The target is the calponin-homology (CH) domain of sperm flagellar protein 1 from Xenopus laevis.

Target sequence: EETMQELYTWVDTIPLSRPKRNIARDFSDGVLTAELVKFYFPKLVEMHNYVPANSTTQKLSNWTILNRKVLSKLSFSVPDDVIRKIVQCSPGVVELVLNTLRQKIEEKQ

Starting nanobody, numbered sequentially along its chain: QLQLVESGGGLVQAGGSMRLSCAASRNLFVYETGWHRQAPGKQRELVAKIRDERTDYADSVKGRFTISRDNTKNTVYLQMNSLKVEDTAVYYCAALDLLIRRTYWGQGTQVTVSS

Every structure and binding outcome here is predicted by computation, and none has been measured.

## Mutant 1: R51K

R51K, in the binder's CDR2, brings a large predicted loss against the starting design, which remains the running best. Arg51 forms a salt bridge with target Asp81, whereas the mutant has no reliable pose. Lysine keeps the charge, so arginine's reach or its forked hydrogen-bonding group probably matters.

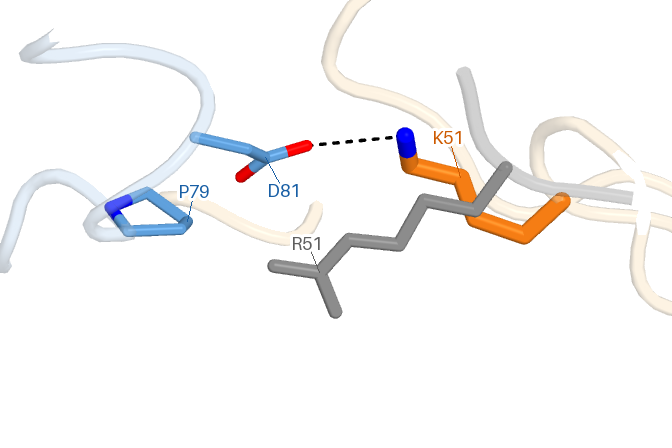
R51K, with the old side chain in gray, the new one in orange, and target Pro79 and Asp81 in blue. Only one of the repeated predictions is pictured each time, with dashes for its possible hydrogen bonds; the text goes by what most predictions agree on, which may be fewer bonds.

## Mutant 2: F29Y and R51H

With F29Y in CDR1 and R51H in CDR2, predicted affinity falls steeply. Binder Phe29 normally rests on target Leu96, but the mutant's contacts are uncertain. Short, mostly neutral histidine seems a poor partner for target Asp81, although the added tyrosine hydroxyl may share the blame.

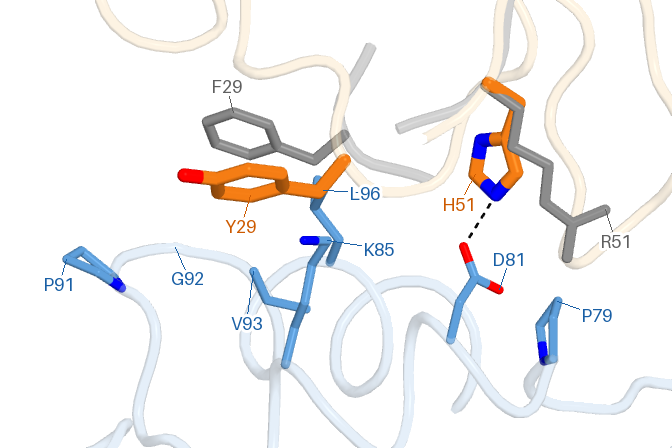
F29Y and R51H, with target residues including Asp81, Lys85 and Leu96.

## Mutant 3: R26N and L99Y

R26N in CDR1 and L99Y in CDR3 together underperform badly in silico. Binder Arg26 only grazes target Glu1, while Leu99 nestles against target Val78, Val97 and Thr100 and makes a backbone-to-backbone hydrogen bond with Ser77. Tyrosine may crowd this site, but there is no dependable pose to check, and neither substitution is isolated.

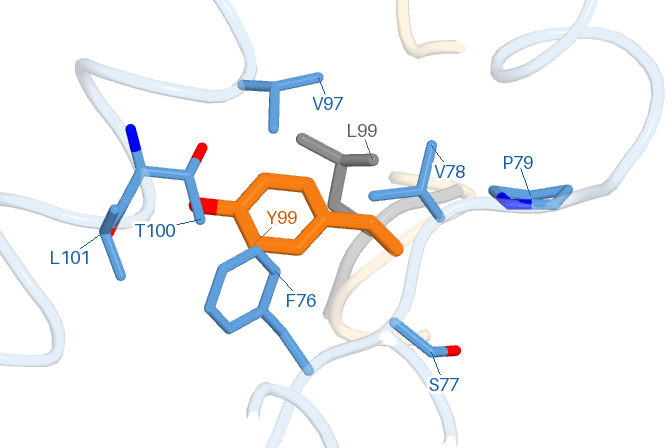
L99Y laid onto the running best's pose, near target Val78, Val97 and Thr100.

## Mutant 4: L99D

L99D is expected to hurt greatly. Leucine's hydrophobic contact with target Val78 and Val97 gives way to an unresolved binding mode. A carboxylate there would presumably have to shed water with no positive charge to compensate.

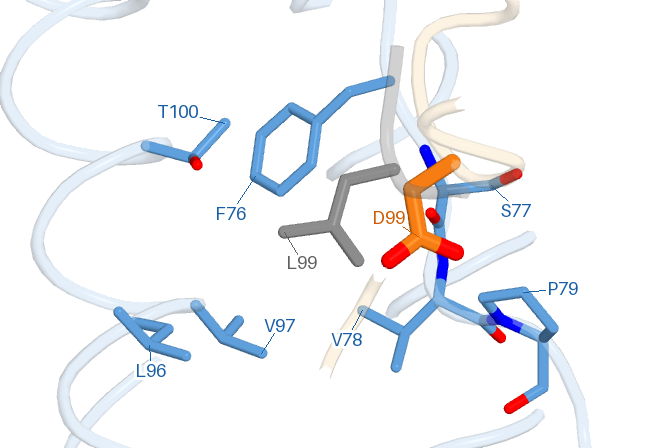
L99D overlaid on the running best's pose, beside target Ser77, Val78 and Val97.

## Mutant 5: V30K and R54Y

For V30K in CDR1 with R54Y in CDR2, the predicted effect is strongly negative. Binder Val30 lies against target Leu96, and binder Arg54 pairs with target Asp81. The mutant cannot be placed with confidence; charge on a hydrophobic patch, removal of the salt bridge, or both could be responsible.

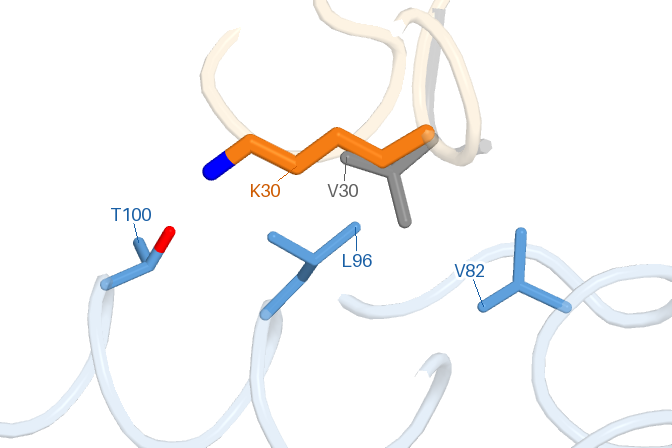
V30K laid onto the running best's pose, with target Val82, Leu96 and Thr100.

## Mutant 6: I100L

I100L, in CDR3, produces a large predicted loss. Binder Ile100 only brushes target Ser75, Phe76, Thr100 and Lys104, yet its isomer yields no convincing complex. Such light contacts do not explain the result.

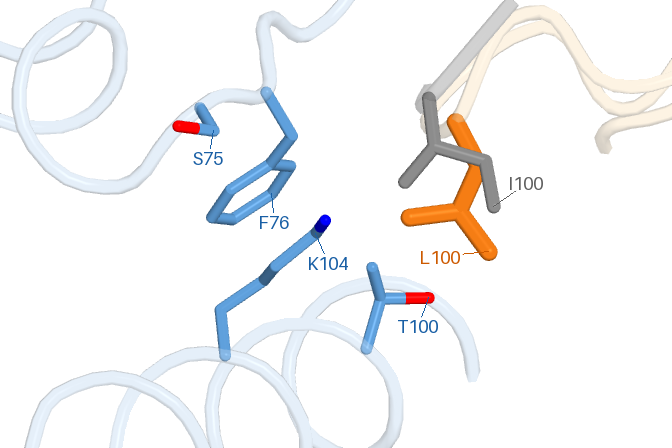
I100L beside target Ser75, Phe76, Thr100 and Lys104.

## Mutant 7: R26H and L99Y

Combining R26H with L99Y makes predicted affinity fall sharply and leaves the pose uncertain. Histidine replaces an arginine at the fringe of the interface. The tyrosine shared with mutant 3 is the likelier cause, since it replaces the binder's well-packed Leu99, but both mutants also lack Arg26.

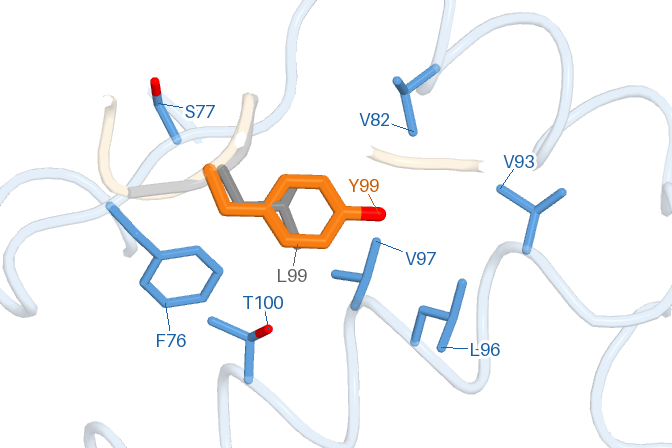
L99Y overlaid on the running best's pose, near target Ser77, Leu96 and Val97.

## Mutant 8: L99W

L99W underperforms by a wide margin in silico, with no trustworthy pose. Tryptophan is hydrophobic, but its rigid double ring probably exceeds the space that leucine fills between target Val78, Val97 and Thr100.

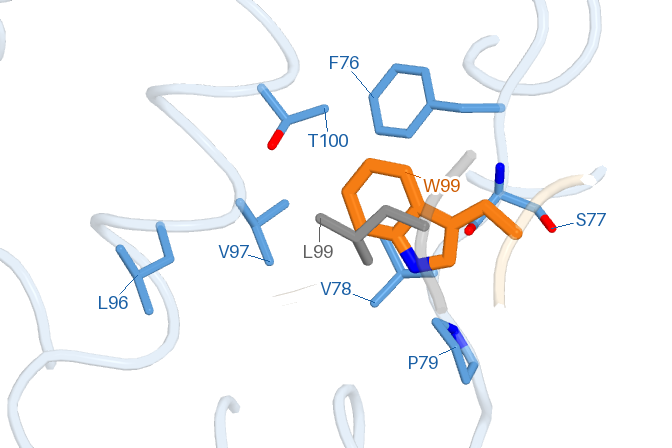
L99W among target Val78, Val97 and Thr100.

## Mutant 9: V30W

The predicted effect of V30W is strongly negative. The binder's compact Val30 touches target Leu96, whereas tryptophan's contacts cannot be assigned. The indole may be too bulky to let CDR1 settle against the helix.

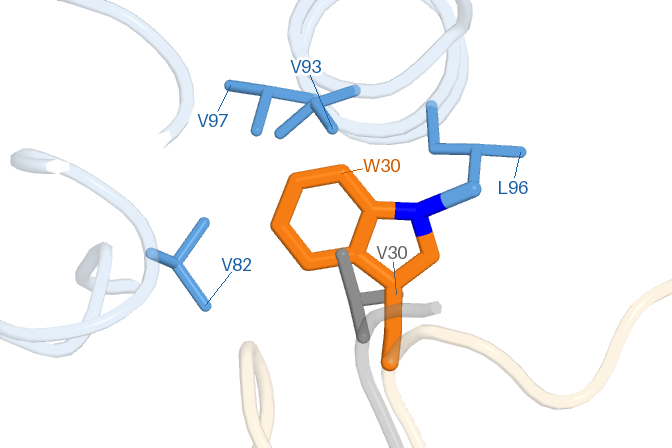
V30W with target Val82, Val93, Leu96 and Val97.

## Mutant 10: L98F

L98F, in CDR3, is expected to hurt severely. Binder Leu98 sits against target Pro79, and the mutant finds no clear binding mode. Aromatic rings often stack well on proline, so the obstacle here may be size or orientation.

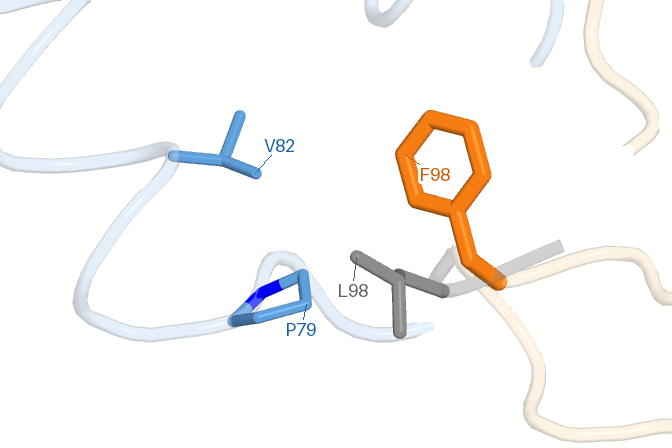
L98F next to target Pro79 and Val82.

## Mutant 11: R51W and D52L

R51W and D52L together give a large predicted loss. Binder Arg51 forms a salt bridge with target Asp81, and binder Asp52 with target Lys85, which it also leans against. The new pose is uncertain, but removing both charges plausibly outweighs any relief of the repulsion between Asp52 and nearby target Asp81.

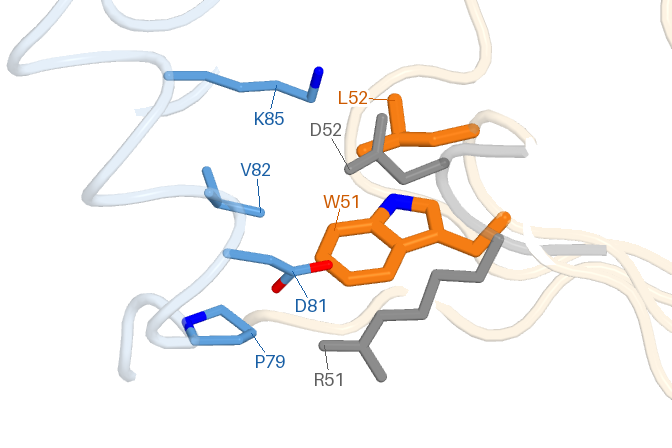
R51W and D52L laid onto the running best's pose, near target Asp81 and Lys85.

## Mutant 12: V30W and R101V

When V30W is paired with R101V in CDR3, predicted affinity drops steeply and no reliable complex emerges. Binder Arg101 scarcely reaches target Pro79. Replacing the valine beside target Leu96 with tryptophan is enough for such a loss in mutant 9, so little can be inferred about R101V.

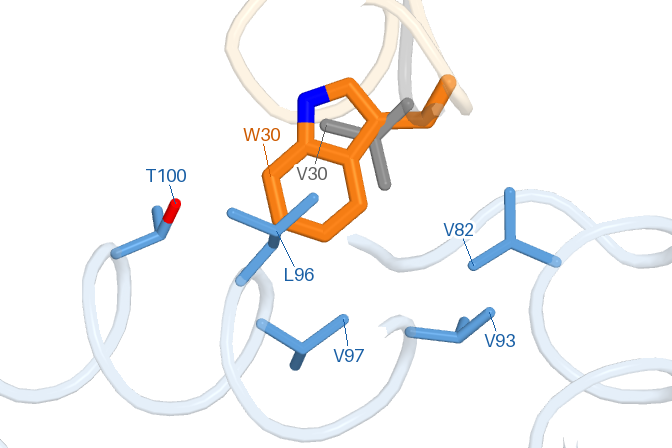
V30W near target Val82, Leu96 and Thr100.

## Mutant 13: L98N

L98N underperforms heavily in silico, and its placement is unclear. A short polar amide probably cannot reproduce leucine's contact with target Pro79. Taken with L98F, this suggests that both shape and hydrophobicity count.

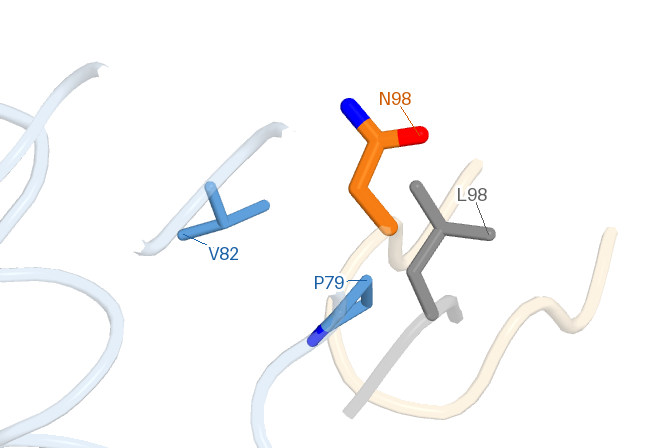
L98N beside target Pro79 and Val82.

## Mutant 14: R26N and L99I

R26N with L99I has a strongly negative predicted effect, and the new contacts are unresolved. Isoleucine branches closer to the backbone than leucine, which could disturb the packing or the hydrogen bond to target Ser77. Losing binder Arg26, near target Glu1, may also contribute.

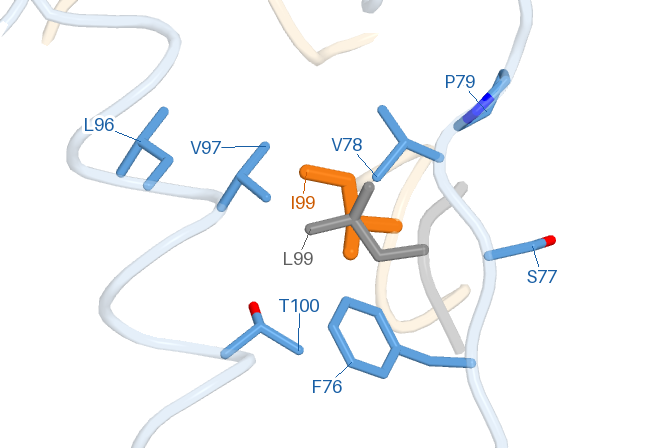
L99I with target Ser77, Val78, Val97 and Thr100.

## Mutant 15: R51L

R51L leads to a large predicted loss and an ill-defined pose. Leucine cannot form arginine's salt bridge with target Asp81. Since lysine also fares poorly, the position appears to need the guanidinium group itself.

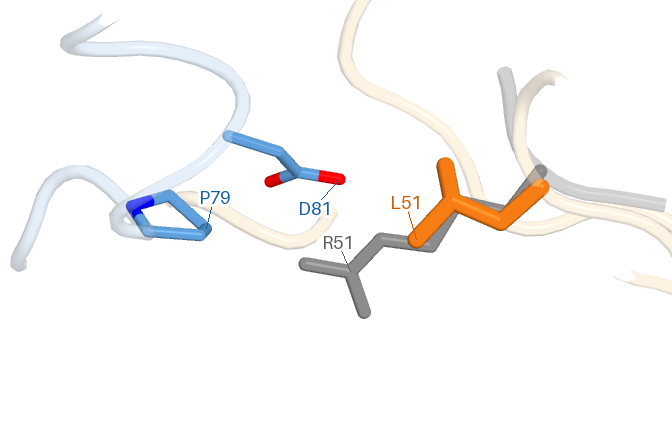
R51L near target Pro79 and Asp81.

## Mutant 16: R101S

R101S is expected to hurt, though less severely than the preceding substitutions. Arginine's faint contact with target Pro79 disappears, and serine finds no lasting partner. Packing is also lost between binder Asn27 and target Leu96, and between binder Asp52 and target Lys85, hinting that Arg101 helps seat the binder indirectly.

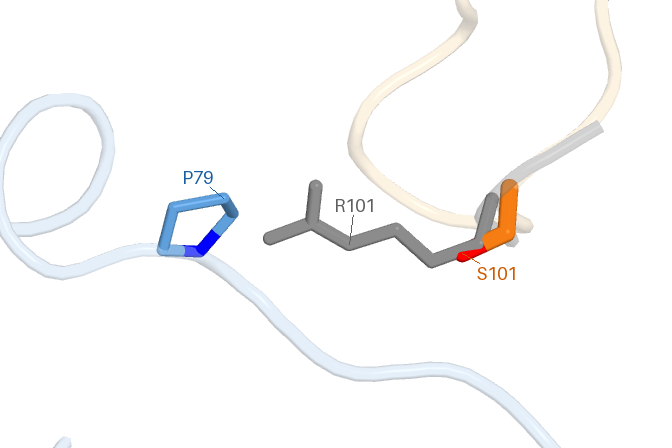
R101S with target Pro79.

## Mutant 17: F29V

F29V brings a predicted gain over the starting design and becomes the running best. Where phenylalanine meets only target Leu96, valine rests against Lys85, Val93 and Leu96, although binder Asp52 stops packing against Lys85. The smaller branched side chain may fit this helical surface more closely.

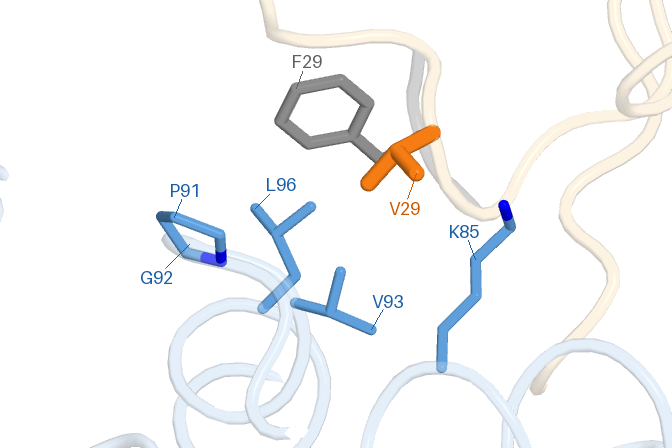
F29V among target Lys85, Val93 and Leu96.

## Mutant 18: N27Y and V30L

With N27Y and V30L added to F29V, predicted affinity rises, and both are carried forward. Binder Leu30 keeps valine's contact with target Leu96 and extends to Val82. Binder Tyr27 loses asparagine's contact with Leu96, and Val29 gives up target Lys85 and Val93. Leucine plausibly supplies reach without tryptophan's bulk, but the two substitutions are not tested separately.

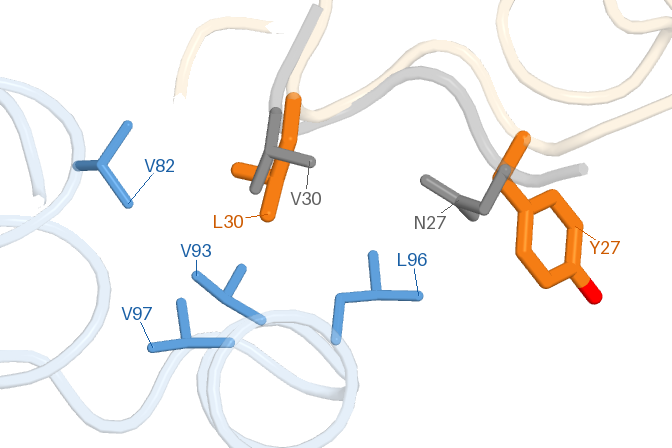
V30L and N27Y with target Val82, Val93, Leu96 and Val97.

## Mutant 19: Y27N and T33V

Y27N and T33V, both in CDR1, together outperform the running best in silico and are kept. Unlike tyrosine, the restored Asn27 lightly touches target Leu96, and binder Val29 gains packing against the same residue. Neither threonine nor valine at binder position 33 contacts the target consistently, so any effect there is probably indirect. The credit cannot be divided between the two changes.

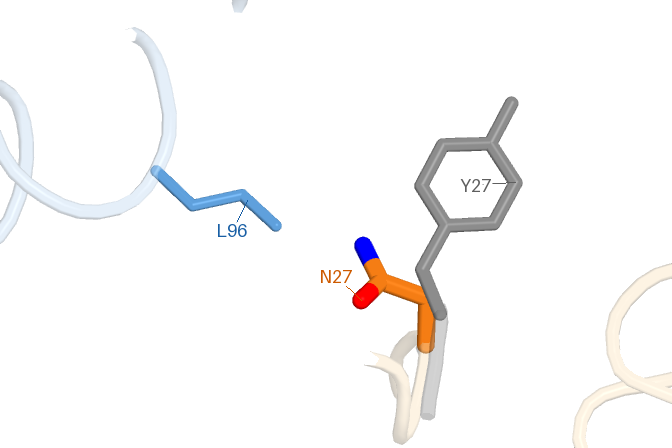
Y27N beside target Leu96.

## The resulting design

Mutant 19 is the best overall. It differs from the start by F29V, V30L and T33V, far outperforms it in silico, and has a confidently modelled interface.

Final sequence: QLQLVESGGGLVQAGGSMRLSCAASRNLVLYEVGWHRQAPGKQRELVAKIRDERTDYADSVKGRFTISRDNTKNTVYLQMNSLKVEDTAVYYCAALDLLIRRTYWGQGTQVTVSS

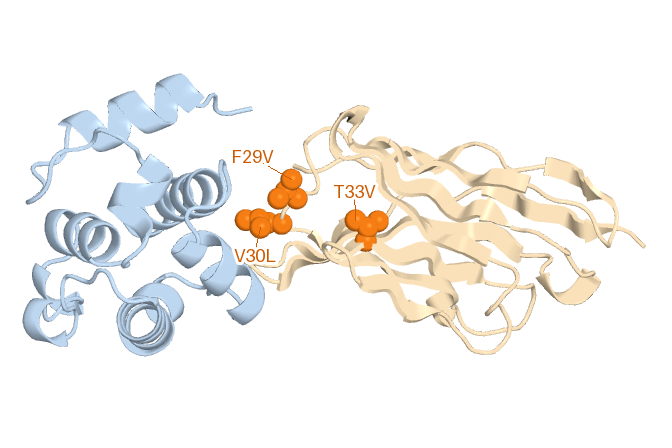
The whole final complex, with the target pale blue, the binder pale orange, and side chains that differ from the start as orange spheres.

The predictions favor a binder that covers this target's hydrophobic surface with modestly sized aliphatic side chains. In CDR3, that means Leu98 against target Pro79, and Leu99 against target Val78, Val97 and Thr100, with its backbone bonded to Ser77. Binder Ile100 and Arg101 are worth keeping despite their light contacts. In CDR1, the preferred combination puts Val29 on target Leu96 and Leu30 across target Val82 and Leu96, accompanied by binder Asn27 and Val33.

The favored design also matches the target's charges. Binder Arg51 and Arg54 pair with target Asp81, binder Asp52 with target Lys85, and binder Arg26 with target Glu1. The evidence is clearest for Arg51, where even lysine falls far short. The predictions argue against removing these salt bridges, placing bulky aromatic rings at binder positions 30, 98 or 99, or exchanging the CDR3 leucines for polar or charged residues.